# Recognition of rat Mamdc4 by a nanobody

The site considered here, on rat apical endosomal glycoprotein (Mamdc4), poses a problem of mixed chemistry. Its strands display hydrophobic side chains beside charged ones, while the adjoining loops present prolines, threonines and exposed backbone. A binder must cover the nonpolar surface while compensating the polar groups from which it displaces water.

Target sequence: SHHMATDFETGLGPWTQLEGWTRNFSAGSMVSPAWPHRDHSRNSAYGFFLVSVAKPGTTAVLYSPEFQGSVSYNCSFTFYYYLHGSEANQFQLFVQAQGLNTTQPPVLLRSRHGELGTAWVRDRVNIQSAHPFRILLAGETGPGGFVGLDDLIMSNHCIL

Starting nanobody (VHH): DVQLVESGGGLVQAGGSLRLSCAASGFTFSAYWMHWGRQAPGKGREWVSDISNAGNFTAYASSVKGRFTISRDNAKNTLYLQMNNLKPEDTALYYCAKYNEGSFTHEFDSWGQGTQVTVSS

A model of the two together, with the target as the first chain:
Amino acid sequence: SHHMATDFETGLGPWTQLEGWTRNFSAGSMVSPAWPHRDHSRNSAYGFFLVSVAKPGTTAVLYSPEFQGSVSYNCSFTFYYYLHGSEANQFQLFVQAQGLNTTQPPVLLRSRHGELGTAWVRDRVNIQSAHPFRILLAGETGPGGFVGLDDLIMSNHCIL
Amino acid sequence: DVQLVESGGGLVQAGGSLRLSCAASGFTFSAYWMHWGRQAPGKGREWVSDISNAGNFTAYASSVKGRFTISRDNAKNTLYLQMNNLKPEDTALYYCAKYNEGSFTHEFDSWGQGTQVTVSS
């Protein structure tokens, strides 16, 4: 079961865009041949996803809402990403604890780069934090490339 | 091999300023998020600031926000920390670090040897 799922079909849901991520769809007459032909959530040229529109050398950043901490359970986060058309594409997933004057750096849980083909890639991280935390999703598109996100799914152990 | 060499530390009066530099080699600097940390005598490491690989996203610990500025020059493979309005509690060994993928810990991050900053009252 899922506590929170975002397929971007009607907006960002609970996610906050800080820079450089834009909702779009495949049939939108798009800029790059690396553009996916179909989104993941609806498997449709008209289904929506997030795309990093940052120029090479610019990082797009997306934040989750703040989740409660717990030492007794893992918050499971499942997501789909797409990296195609450039060996310089980059994607990072961080978890940053945000309570109580944090003295801990964010934890880099996933770093992916380059060319991963024309299929959406599923991945999952399990998060256990004693303090409230946020997930940060960062993307950078290489020249002629595409970096996308779809279907961001938090388990029922991820408590708002 | 990853090498991170910090410089720019020293003794400074409270209210003063210092600029730290971190020269990076042995990896593609522009492909990695970087951060500054510090360690006061007898205390654990404390996160200070981080910066995205492109340099357009930055974040700061609440204790330094508004006083410290992180930046990077990817053409020179150098990370910077501008520290203004320094306070005695900023006294610490300052080190730069490269983020590496890890599973809920920071033991896989690469760190430099550090540069000492001492703020007298």

All structures and binding effects described here are computed predictions rather than measurements. Residues are numbered sequentially along each chain, without an antibody numbering scheme.

Initially, the binder's Trp33 in CDR1 lies against target Gln92, Phe94 and Ala138, and its framework Trp47 meets the target loop from Thr103 to Pro106. CDR2 faces the target loop around Thr59, while CDR3 follows the strand from Val107 to Arg112. Each mutant is made from, and compared with, the current lead, which begins as this starting design.

## H106F

With H106F in CDR3, the modelled interface deteriorates sharply. Binder His106 rests against target Pro105, Pro106 and Val107 and hydrogen-bonds to the backbone of both prolines. Phenylalanine retains a flat ring but cannot donate a hydrogen bond. That may explain the loss, although the mutant cannot be placed reliably enough to check. Histidine stays.

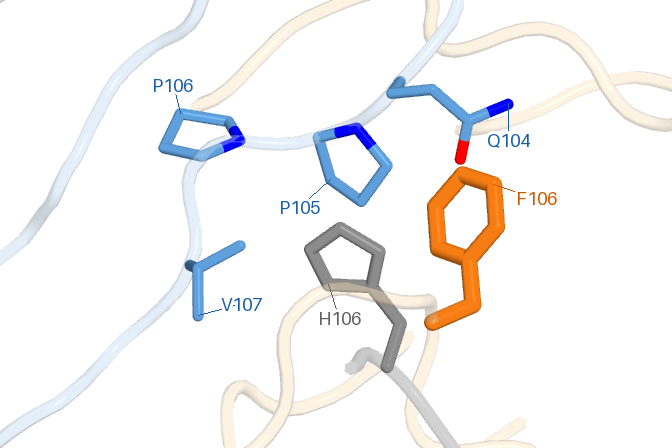
H106F is shown beside target Pro105, Pro106 and Val107, with the old side chain gray, the new one orange and target residues blue. Only one of the repeated predictions is pictured each time, with dashes for its possible hydrogen bonds; some don't hold up in repeat predictions, and the text doesn't count them.

## D50T and A54R

The CDR2 pair D50T and A54R leaves predicted binding about the same. Binder Thr50 makes fuller contact with target Pro106 than aspartate does, and Arg54 adds a salt bridge to target Glu140. Meanwhile, binder Trp33 loses packing against Gln92, Ser52 against Thr59, and Asn56 gives up its hydrogen bond to Glu19. Gains and losses may cancel, and neither edit is kept.

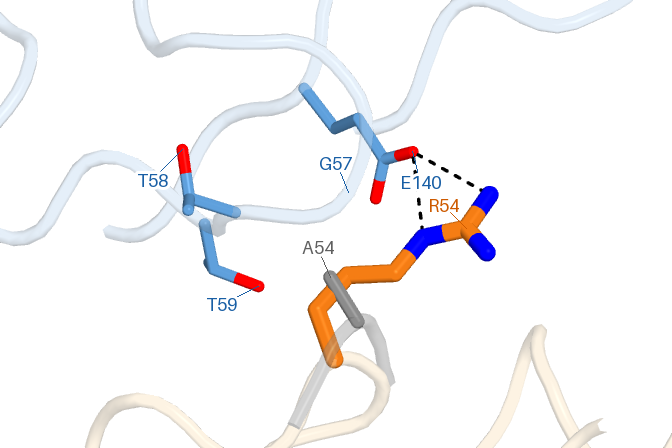
A54R is shown with target Gly57, Thr58, Thr59 and Glu140.

## F104M

F104M in CDR3 is predicted to strengthen binding greatly. Phenylalanine contacts target Leu109, Asn126 and Ile127. Methionine keeps Leu109 and Ile127, leaves Asn126, and reaches Val95, Val107 and Gln128. Its flexible chain probably fits this largely aliphatic patch better than a rigid ring, even though binder His106 loses some contact with the target prolines. This mutant becomes the current lead.

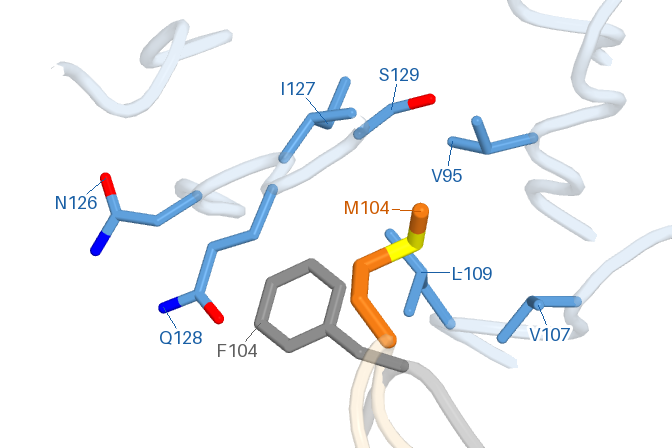
F104M is shown among target Val95, Val107, Leu109, Asn126, Ile127 and Gln128.

## N56V

The CDR2 mutant N56V is far inferior by the score. Binder Asn56 hydrogen-bonds to target Glu19 and the backbone of Thr59, whereas valine merely rests against Gly57 and Thr58. Neighbouring binder Phe57 also loses contact with target Leu136. A nonpolar side chain here probably leaves the loop backbone without a partner, and the edit is dropped.

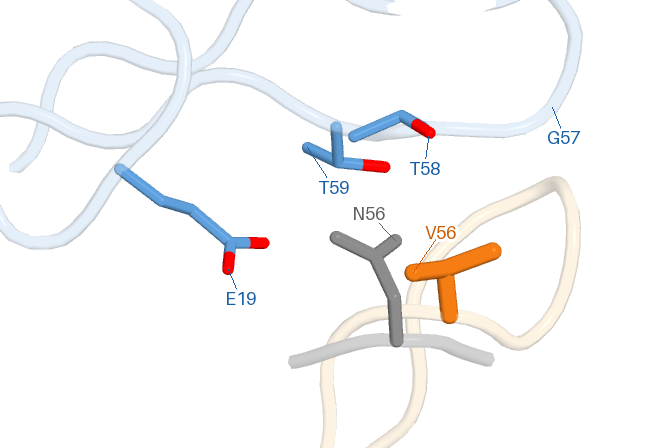
N56V is shown with target Glu19, Gly57, Thr58 and Thr59.

## N56T

N56T leaves the modelled interface about as good as before. Threonine loses asparagine's bond to target Glu19 but preserves the one to the Thr59 backbone. Because threonine resembles valine in shape while carrying a hydroxyl, the comparison suggests that the backbone bond matters and the Glu19 bond is dispensable. The current lead is unchanged.

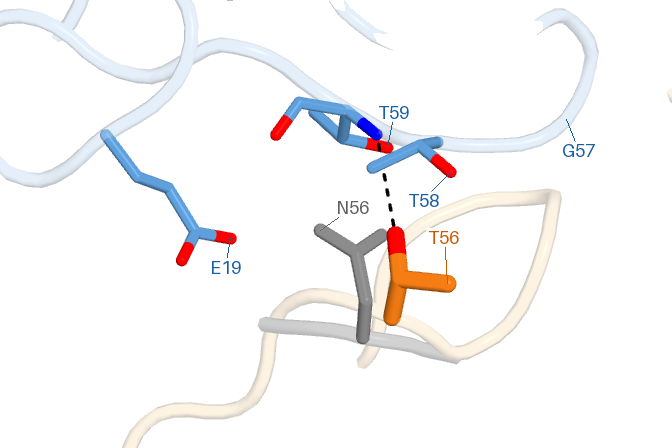
N56T is shown beside target Glu19 and the loop from Gly57 to Thr59.

## F57M

By the score, F57M in CDR2 is roughly equivalent to the current lead. There, binder Phe57 lies against target Val61, Tyr63 and Leu136. Methionine retains Val61 and otherwise turns to Leu18, Glu19 and Thr59. This surface appears to accept either hydrophobic shape, and the edit is not carried forward.

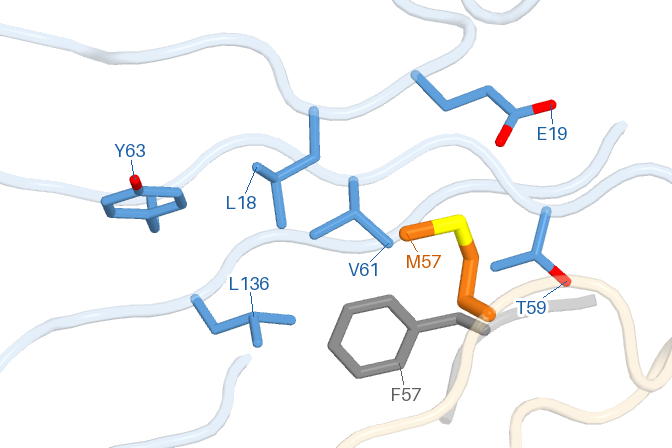
F57M is shown with target Leu18, Glu19, Thr59, Val61, Tyr63 and Leu136.

## N56S

The modelled interface improves slightly with N56S. Serine gives up the bond to target Glu19 but hydrogen-bonds to both the backbone and the side chain of Thr59. A small hydroxyl-bearing residue seems well suited to this close approach. Elsewhere, binder Glu101 gains a bond to the backbone of target Ser111, though this also appears in the neutral N56T and F57M mutants. N56S joins F104M in the current lead.

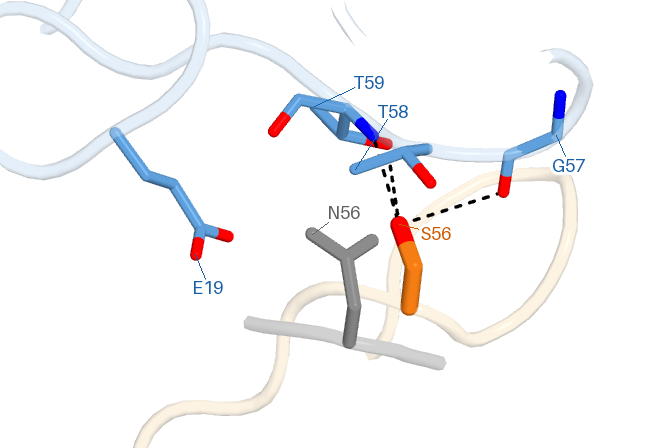
N56S is shown with target Glu19, Gly57, Thr58 and Thr59.

## H35F, E101N and M104L

Together, H35F in CDR1 and E101N and M104L in CDR3 are predicted to weaken binding severely. In the current lead, binder His35 has no persistent target contact, Glu101 forms a salt bridge with target Arg112, and Met104 occupies the aliphatic patch. Removing the charge or introducing a branched side chain could each be costly. No dependable bound model emerges, the effects cannot be separated, and all three edits are discarded.

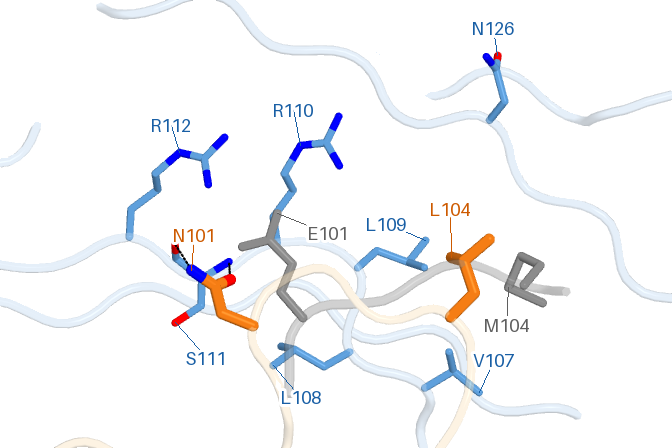
M104L and E101N are shown with target Asn126 and the strand from Val107 to Arg112.

## A31T, H35K and D50V

Combining A31T and H35K in CDR1 with D50V in CDR2 makes little difference to predicted binding. Binder Thr31, like alanine, only grazes the target near Gln90, and Lys35, like histidine, finds no steady partner. Val50 settles against target Pro106, which aspartate only brushes. Binder Asn53 and Tyr99 gain hydrogen bonds, yet the added contacts bring no net advantage. The current lead stands.

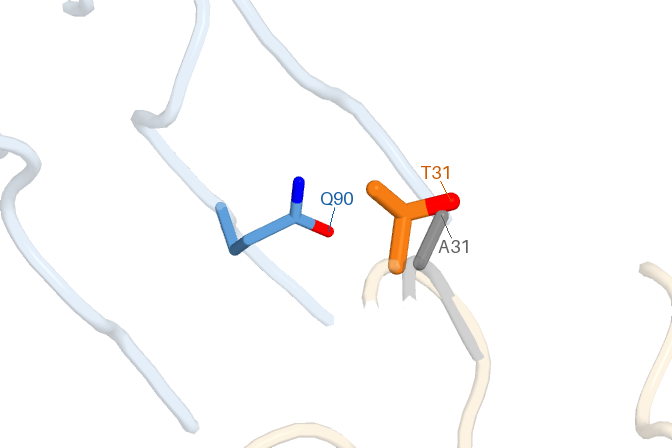
A31T is shown beside target Gln90.

## D50V and N100I

When D50V is paired with the CDR3 edit N100I, the modelled interface deteriorates greatly. Binder Asp50 and Asn100 make only marginal contact with target Pro106 and Leu108, respectively, and the mutant's placement is uncertain, so contacts do not explain the result. The tolerance of D50V in the previous combination casts suspicion on N100I, perhaps through the shape of CDR3, but does not isolate it. Neither edit is retained.

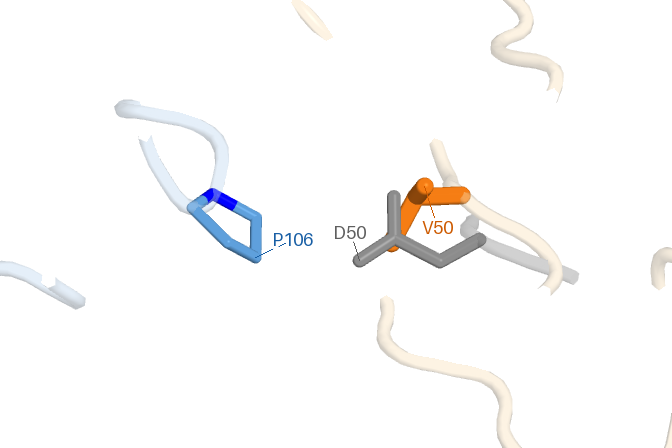
D50V is shown beside target Pro106.

## A31E, H35Y and A54S

The mutant carrying A31E, H35Y and A54S is slightly superior by the score. Binder Ser54 keeps alanine's contact with target Gly57 and adds hydrogen bonds to that residue's backbone, to Thr59 and to Glu140. Binder Tyr35 reaches target Pro105, where histidine has no steady hold, while Glu31 remains peripheral, near target Gln90 and His113. Binder His106 also engages Pro105 and Val107 more fully. The new hydroxyl and larger ring are plausible contributors, but no edit can be credited alone. All three enter the current lead.

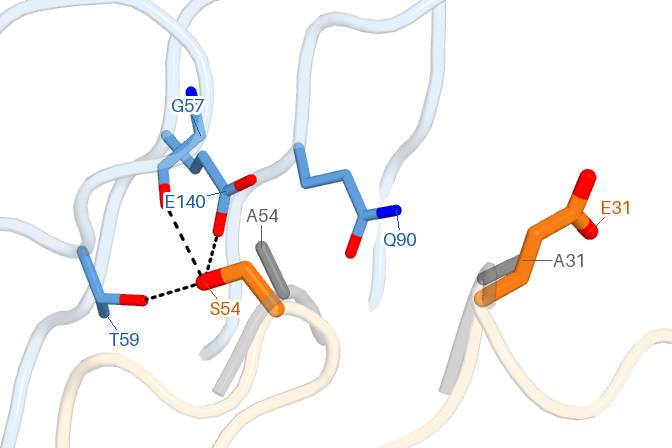
A54S and A31E are shown with target Gly57, Thr59, Gln90 and Glu140.

## N53Y and N100Y

N53Y in CDR2 with N100Y in CDR3 is predicted to weaken binding. Binder Tyr53 lies against target Gln90 and Glu140, which asparagine scarcely reaches, and hydrogen-bonds to Glu140. Tyr100 remains at the fringe of target Leu108. However, binder Ser54 loses its bond to Thr59, Trp47 its contact with Gln104, and Tyr99 its contact with Leu108. The added bulk may disturb established interactions, and the pair is set aside.

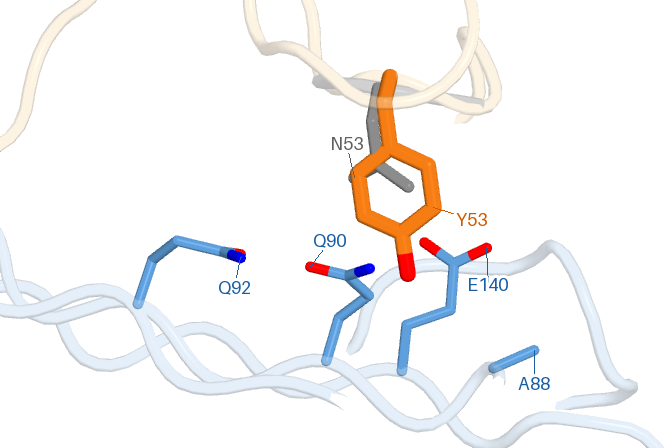
N53Y is shown with target Ala88, Gln90, Gln92 and Glu140.

## S54N and E101W

S54N with E101W gives a mutant far inferior by the score. The first edit replaces the hydroxyl that bonds to target Gly57, Thr59 and Glu140. The second puts a bulky neutral ring in place of the carboxylate that engages target Arg112 and the Ser111 backbone. Either could be damaging, but the modelled arrangement is too uncertain to establish new contacts. Both edits are dropped.

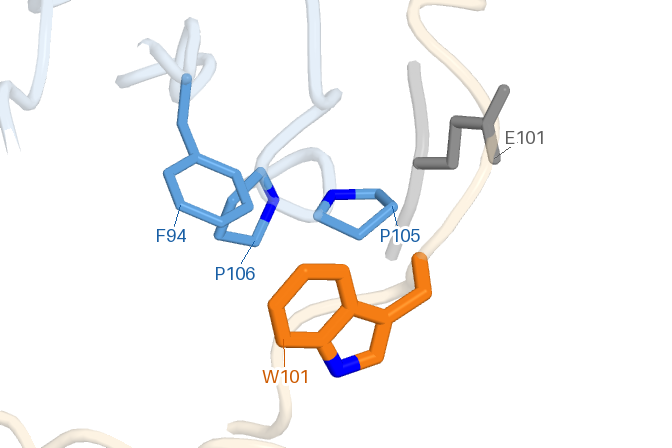
E101W is shown with target Phe94, Pro105 and Pro106, with the old binder laid onto the new pose.

## Y99K and M104V

The modelled interface deteriorates sharply with the CDR3 edits Y99K and M104V. Binder Tyr99 spans target Phe94, Pro106 and Leu108. Lysine keeps only the Phe94 packing, although it bonds to the Pro106 backbone. Binder Met104 covers target Val95, Leu109 and Ile127, whereas the shorter valine just skims Val107 and Leu109. Reduced hydrophobic coverage is a likely cause, with each edit's share unknown. Neither is kept.

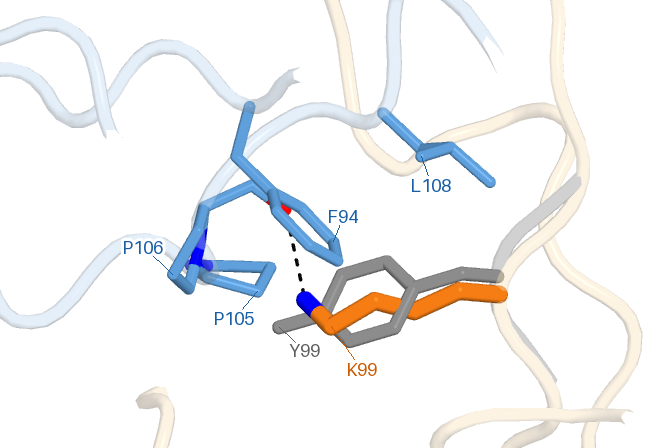
Y99K is shown with target Phe94, Pro105, Pro106 and Leu108.

## The design carrying A31E, H35Y, A54S, N56S and F104M

The best design of the series combines these five edits. It is far superior to the start by the score, and its interface is predicted with confidence.

Final sequence: DVQLVESGGGLVQAGGSLRLSCAASGFTFSEYWMYWGRQAPGKGREWVSDISNSGSFTAYASSVKGRFTISRDNAKNTLYLQMNNLKPEDTALYYCAKYNEGSMTHEFDSWGQGTQVTVSS

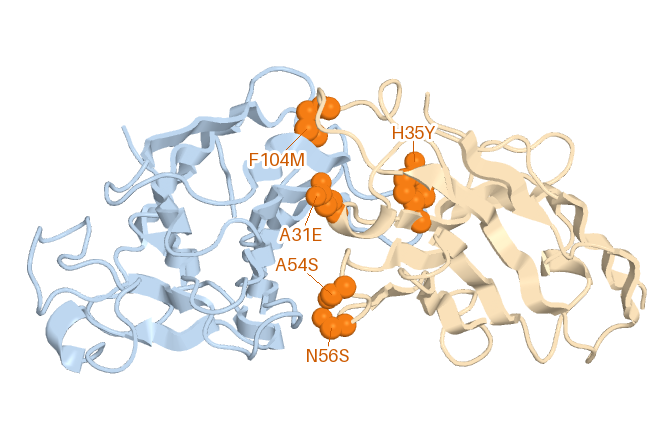
The whole final complex is shown with the target pale blue, the binder pale orange and the side chains that differ from the start as orange spheres.

Against this target, the predictions favor a long, flexible hydrophobic side chain at binder position 104, where methionine covers target Val95, Leu109 and Ile127. They also favor small hydrogen-bonding residues facing the Thr59 loop: serine at position 56 and, on evidence from combined edits, at 54. Position 57 accepts phenylalanine or methionine.

The rest of the modelled interface relies on aromatic packing by binder Trp33, Tyr35, Trp47 and Tyr99 around target Phe94 and the proline loop. Binder Gly102 pairs its backbone with target Leu108, Glu101 supplies an acid for Arg112, and His106 offers the proline loop a ring that can hydrogen-bond.

The predictions disfavor the nonpolar replacements valine at 56 and phenylalanine at 106. Combined edits also suggest caution about removing the charge at 101, shortening 104, losing the ring at 99 or placing bulky hydrophobic residues at 100, despite how little of the target that position touches.